An exposed leucine, set near the end of a helix with phenylalanines nearby, gave this site a conspicuous hydrophobic landmark. It belonged to the target, the UPF0102 protein DLH72_00520 from unclassified Candidatus Gracilibacteria, against which an 81-residue minibinder was varied. However plausible they seem, all the structures and binding effects described here were predicted, not measured.

Target sequence: MQKTTKQKGDKGELIAIKYLKSKGYDILDTNFKFGRFGEVDIIAEKEEFIYFFEVKYRENKKFGEPEESITKNKLQKFRQTIEFYVLKNNLDFEKIKFEVITILKEEKSYKLKHYKNLEI

Starting binder: QKELSDETLARYFAYVLKHGERGYRLISNKLIASGFKKDAELFARLWKRRGRLSFSPSYLNLGDPDSEDFDYDEYEIDEDQ

Predicted complex (target, then binder):
Amino acid sequence: MQKTTKQKGDKGELIAIKYLKSKGYDILDTNFKFGRFGEVDIIAEKEEFIYFFEVKYRENKKFGEPEESITKNKLQKFRQTIEFYVLKNNLDFEKIKFEVITILKEEKSYKLKHYKNLEI
Amino acid sequence: QKELSDETLARYFAYVLKHGERGYRLISNKLIASGFKKDAELFARLWKRRGRLSFSPSYLNLGDPDSEDFDYDEYEIDEDQ
């Protein structure tokens, strides 16, 4: 049975959320949207920091432009969405982080890479 | 106290980003004149801090085999029972 693109995206987010909880993150929001322009997949808190996550999920290792690659337009919209969230919630720009989680489905497991401390 | 929806705020902010200071002043004046004081204050903060976040173009390549500029932790996660 072949899963739809939406079902694959939901699967990746569920795996990422379970992983993040196991690492001590408190999940604050999922799929947070700023109007129709931008979306942050997961917003979480750990210690005194607020983390904004992009989750990329793939079921094969095909080379080339992946369906879920980060684009220039997506980065711009992501920046706008984070700035909006921080300012609307009176958060400290010095205590936020942007991170990326990539998940590759393997035969009986998932390979998860957690890219930390990306400068913003 | 009047507050705009997040969707309307997003549309206004997109307009401001496209049209710069002129766009900001137009939206700010409209919000003040219409009684949206809190939203006007939010827009002033958004305008002042616009572009303060700097996303590296190299983030476009995260997940590529040769994306060596970034540290990551790696885990094998068993398929759930």

In the starting model, binder helix 3 rested on that leucine, L87, while helix 1 covered target F34, F37 and F84. A loop and helix 4 followed a hydrophobic stretch around target L75 and F98, and the binder's strand paired with the target backbone from Y110 to H114. Each variant was made from the incumbent, the best design up to that point.

The first variant was F13->A + S54->P + Y72->K. Binder F13, in helix 1, had lain against target F34 and Q80, loop residue S54 had grazed target E119 and I120, and strand residue Y72 had covered target K113 and Y115. The modelled interface deteriorated, and the starting design stayed. The variant could not be placed reliably on the target. Losing two aromatic rings or constraining the loop could each have been responsible.

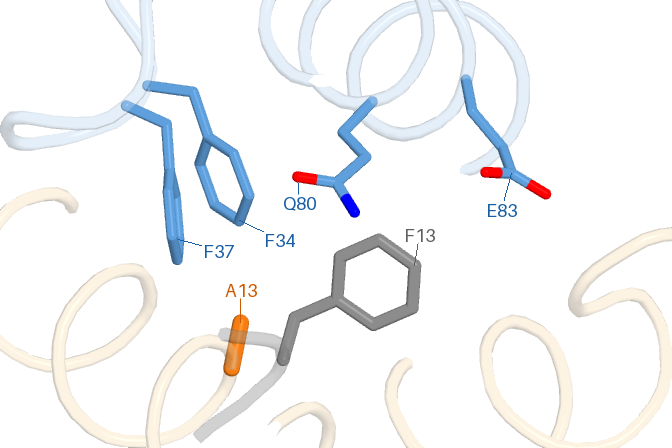
F13->A, with the old side chain in gray, the new one in orange, and target F34, F37, Q80 and E83 in blue. Dashes in these pictures mark polar contacts in a single prediction; the text goes by what most predictions agree on, which may be fewer bonds.

Next came E7->L + F13->L + L60->M. In helix 1, E7 had no stable partner and F13 met target F34 and Q80, while L60 in helix 4 sat against target I70, T71 and L75. These mutations made the modelled interface deteriorate and were dropped. Binder L7 found no partner, L13 kept only target F34, and M60 shifted to target K72. Poorer packing at either of the latter positions was a plausible cause.

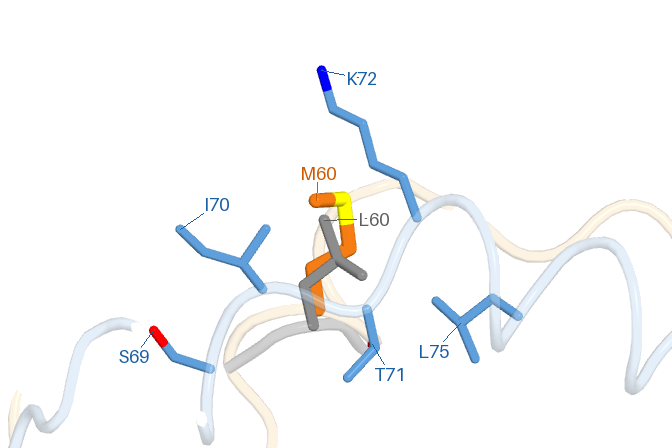
L60->M beside target I70, T71, K72 and L75.

In S54->F + E74->Y, aromatic rings replaced the lightly engaged loop serine and a strand glutamate that lay along target K111 and K113, forming a salt bridge with the former. The modelled interface held steady, so the incumbent remained. Binder F54 still only brushed the target, and Y74 leaned on target K111. New packing by binder Y75 and E79 may have offset the lost salt bridge.

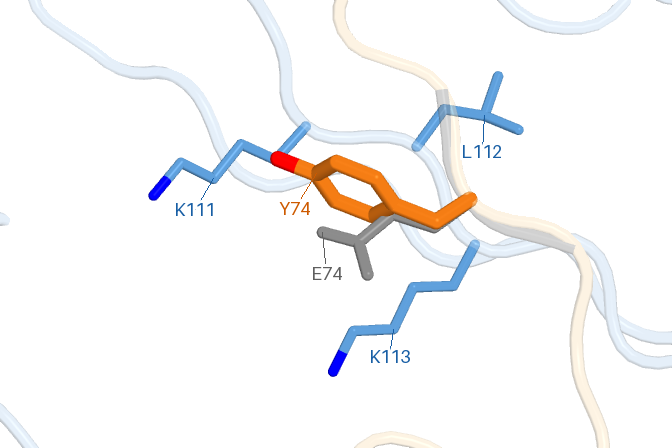
E74->Y alongside target K111, L112 and K113.

E7->L + L53->K paired the unengaged helix 1 position with a loop leucine that nestled among target R79, I82, E83, F93 and I120. The modelled interface deteriorated, and the pair was discarded. No dependable arrangement of the complex emerged. A lysine's charge probably suited this largely nonpolar niche poorly, although its effect could not be separated from that of E7->L.

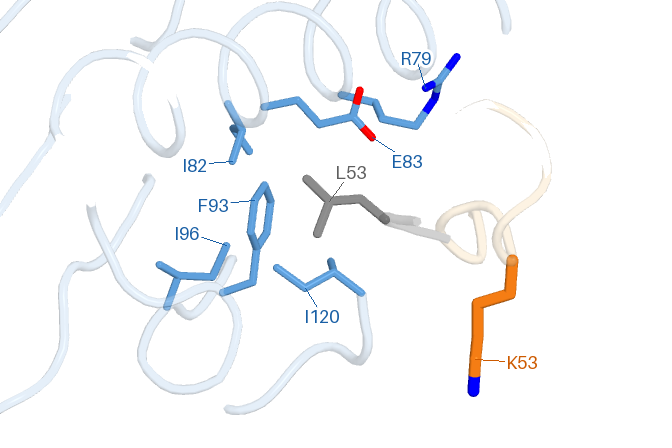
L53->K, laid onto the earlier design's pose, among target R79, I82, E83, F93 and I120.

The single mutation L46->F enlarged a helix 3 residue that rested on target L87. It left the modelled interface essentially unchanged and was not kept. The phenylalanine met the same target leucine, suggesting that its extra surface found nothing more to cover.

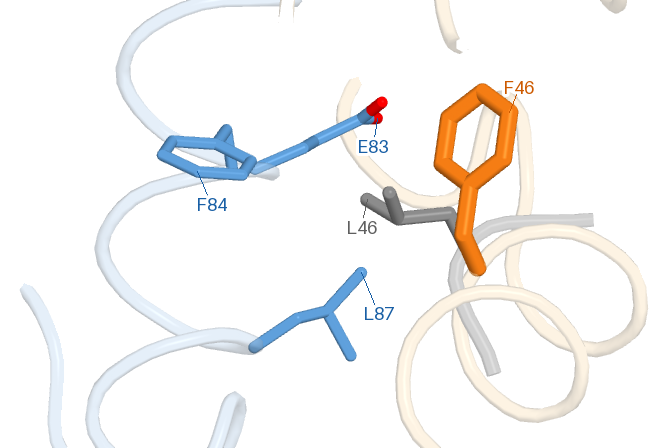
L46->F near target E83, F84 and L87.

E74->Q + E79->K altered two binder glutamates, which formed salt bridges with target K111 and K105 respectively. The modelled interface came out about level, and the incumbent stood. Binder Q74 still lay along target K111 and K113. In the tail, K79 approached the like charge of target K105 but hydrogen-bonded to the backbone of target E106 and E107, which may have compensated.

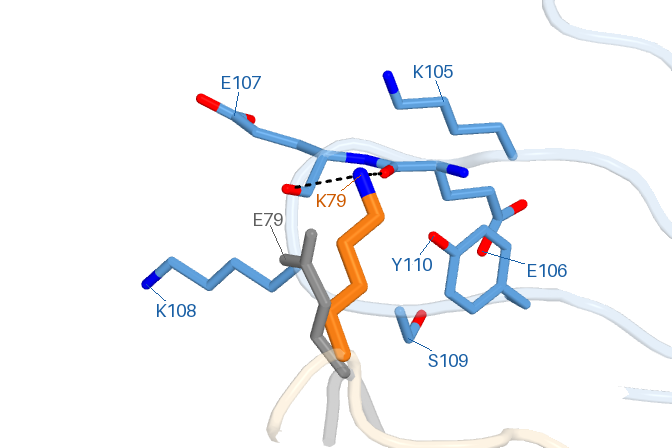
E79->K beside the target segment from K105 to Y110.

R49->W + S56->N + G63->L changed a helix 3 arginine lying on target F93 and two loop residues, of which S56 skimmed target L75 and G63 skimmed target R58 and Y115. The modelled interface improved, making this variant the incumbent. Binder W49 spanned target L87 and F93, L63 reached target K56 and T102, and N56 lightly touched target E119. Added nonpolar packing probably outweighed a few contacts lost elsewhere, though no single mutation could be credited.

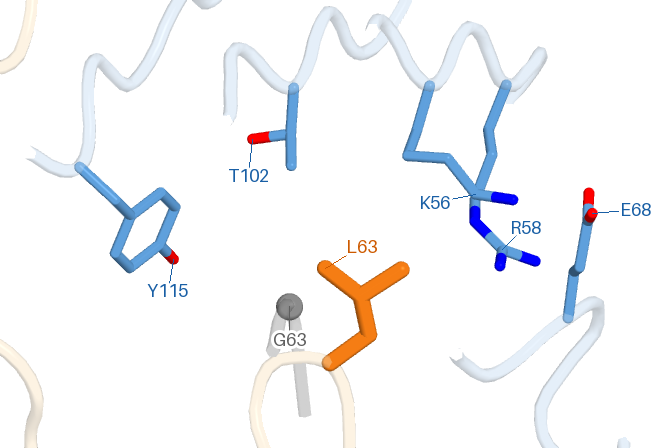
G63->L with target K56, R58, E68, T102 and Y115.

The variant R50->Q + D73->S + Q81->R followed. Binder R50 and Q81 had only grazed target E83 and K18 respectively, whereas D73 paired with the backbone of target H114 and formed a salt bridge with target K116. There was little net change in the modelled interface, and nothing was carried forward. Binder S73 paired with target L112 instead and Y72 lost its packing, which suggested a slipped strand. Binder Q50 and R81 added little contact, but gains by R45, L62 and L63 may have balanced the losses.

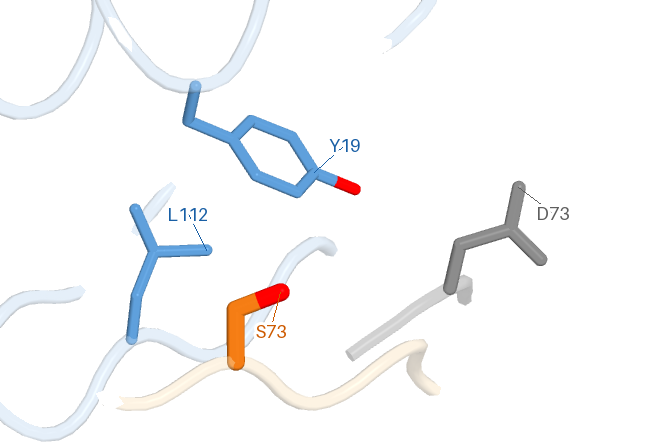
D73->S near target Y19 and L112, with the old binder laid onto the new pose.

Y72->F + E79->D removed a hydroxyl from the ring lying on target K113 and Y115 and shortened the acid paired with target K105. The modelled interface stayed much the same, as did the choice of incumbent. Both new residues kept their predecessors' contacts, so neither the hydroxyl nor the longer reach appeared important.

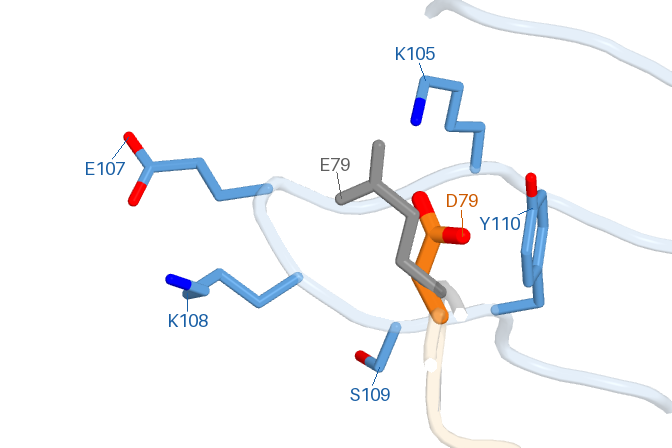
E79->D with target K105, K108 and Y110.

L63->R put a charge on the loop residue that had settled against target K56 and T102. The modelled interface neither improved nor deteriorated, and leucine was retained. The arginine turned to target E65, making a salt bridge and a hydrogen bond to its backbone. This looked like an even trade of packing for polar contacts.

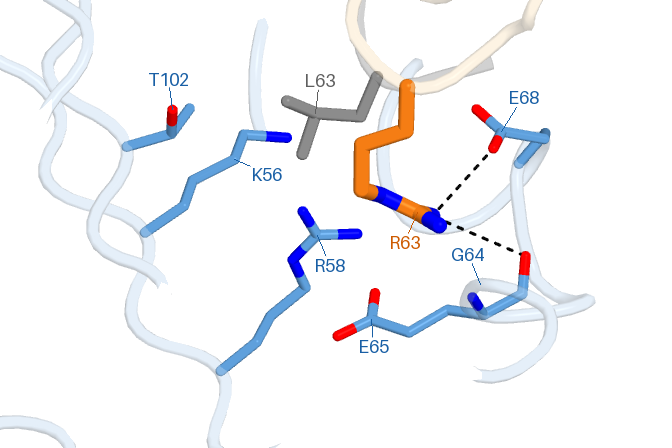
L63->R amid target K56, R58, E65 and T102.

S54->P was then tried alone, at a loop position in light contact with target R79, E119 and I120. With proline the modelled interface deteriorated, so serine stayed. The new ring met target F93, but binder R52 lost both its packing there and its salt bridge to target E94, and binder L53 left target I120. Because bulky phenylalanine had been tolerated here in an earlier variant, proline's restricted backbone was a likelier cause than its size.

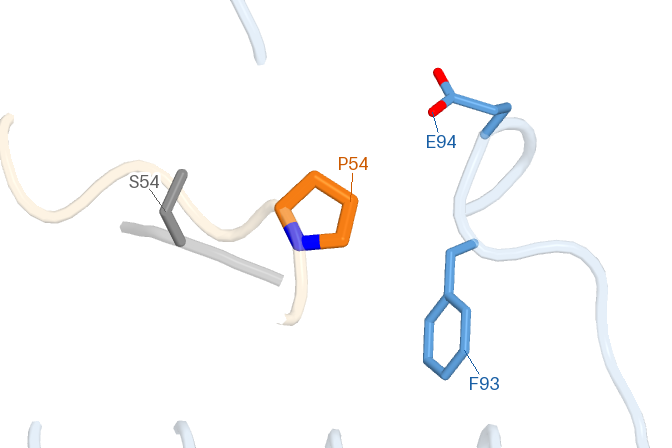
S54->P near target F93 and E94, with the old binder laid onto the new pose.

L42->R + E76->T replaced a helix 3 leucine touching target L87 and K88, and a strand glutamate that hydrogen-bonded to target S109 close to the like charge of target E106. Together they improved the modelled interface, and both were adopted. Binder R42 still lay on target L87 and added hydrogen bonds to the backbone of target L87 and K88, while T76 made only glancing contact. Arginine suits the free carbonyls at a helix end, and threonine removed a possible repulsion, so either could have helped.

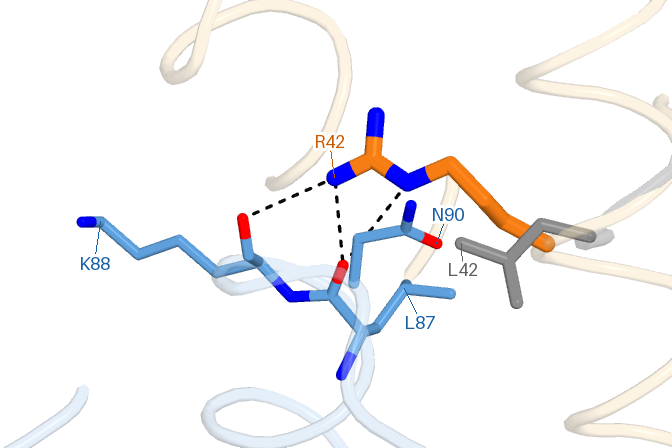
L42->R with target L87, K88 and N90, the old binder laid onto the new pose.

Y72->M exchanged the strand's ring over target K113 and Y115 for a flexible nonpolar chain. The modelled interface improved, and methionine joined the incumbent. It kept the same partners, so local contacts did not explain the result. Farther away, binder P57 reached target I120, while binder S58 and Y59 gained hydrogen bonds to target E119 and E54 respectively, hinting at a broader resettling.

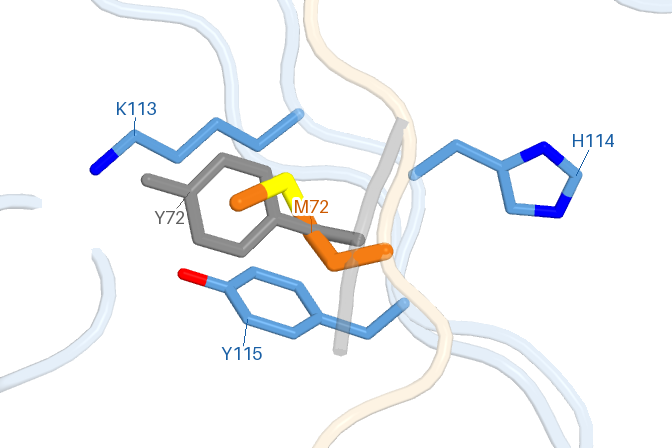
Y72->M against target K113, H114 and Y115.

L46->F + L53->H revisited two binder leucines whose surroundings had shifted: L46 now touched target E83 and F93, and L53 only target R79. The result was an improved modelled interface and a new incumbent. Binder F46 kept the leucine's partners, H53 hydrogen-bonded through its backbone to target R79, and W49 gained a hydrogen bond to the backbone of target F93. Position 53 may have become exposed enough to accept a polar residue. L46->F had been neutral earlier, but in a different setting, so the credit remained shared.

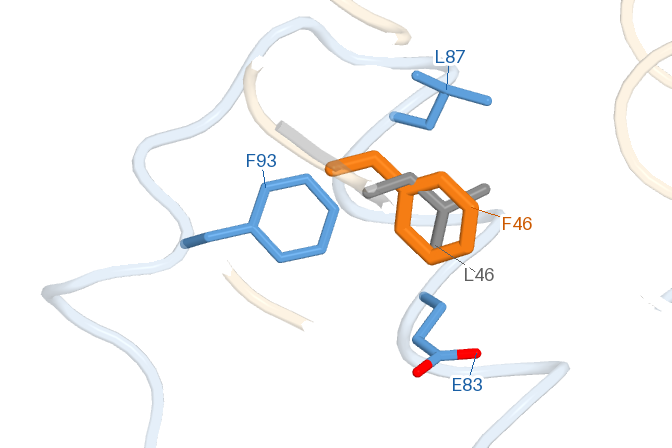
L46->F among target E83, L87 and F93.

F13->A + R42->Q changed the helix 1 ring, by then in contact with target F34, Q80, E83, F84 and L87, and the arginine bonded to the backbone of target L87 and K88. The modelled interface deteriorated, and neither was kept. Binder A13 scarcely reached the target, while Q42 moved its hydrogen bonds to the backbone of target V86 and L91. Lost aromatic packing seemed the likelier cause, though it was not isolated.

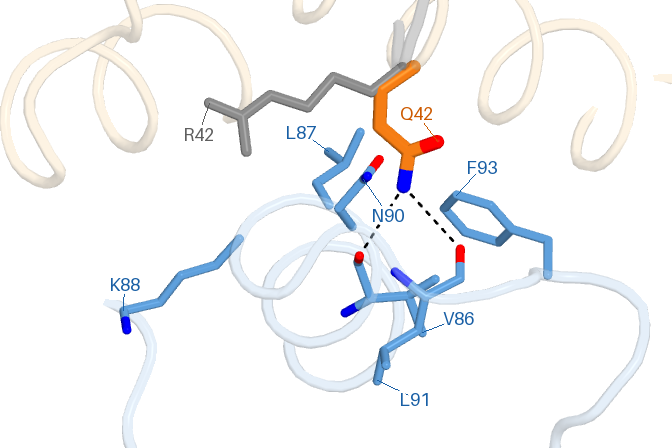
R42->Q with target V86, L87, K88, N90 and L91.

D64->S removed a charge from a binder loop residue with no lasting target contact. The modelled interface was effectively unaltered, and the incumbent stayed. Serine found no partner either, as expected for a position away from the interface.

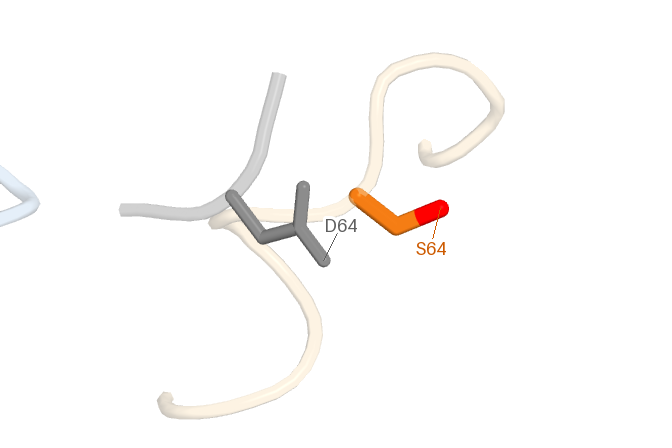
D64->S, with no target residue close enough to be drawn.

The best design overall therefore carried L42->R + L46->F + R49->W + L53->H + S56->N + G63->L + Y72->M + E76->T. Its modelled interface was greatly improved over the start and was predicted with confidence.

Final binder: QKELSDETLARYFAYVLKHGERGYRLISNKLIASGFKKDAERFARFWKWRGRHSFNPSYLNLLDPDSEDFDMDEYTIDEDQ

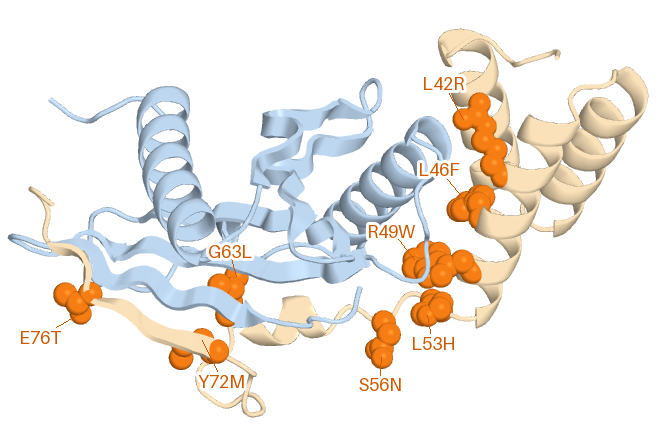
The whole final complex, with the target in pale blue, the binder in pale orange and the side chains that differ from the start as orange spheres.

Taken together, the predictions favored large nonpolar side chains over the target patch formed by F34, F84, L87 and F93. Binder L9, F13, F46 and W49 supplied them, and R42 added hydrogen bonds to the end of the target helix. In the middle of the site, hydrophobic binder F55, Y59 and L60 gathered around target L75, while N56 and S58 paired with the backbone of the target's last residues. Binder position 63 accepted leucine or arginine. Along the strand, the favored design paired its backbone with the target at binder D73, Y75 and I77, with methionine preferred to tyrosine at position 72 over target K113 and Y115. Individual salt bridges there appeared replaceable.

The predictions disfavored proline at binder position 54. They also went against every variant that shrank binder F13, and those carrying L53->K, L60->M, R42->Q or E7->L, although these mutations were only ever tested in combination.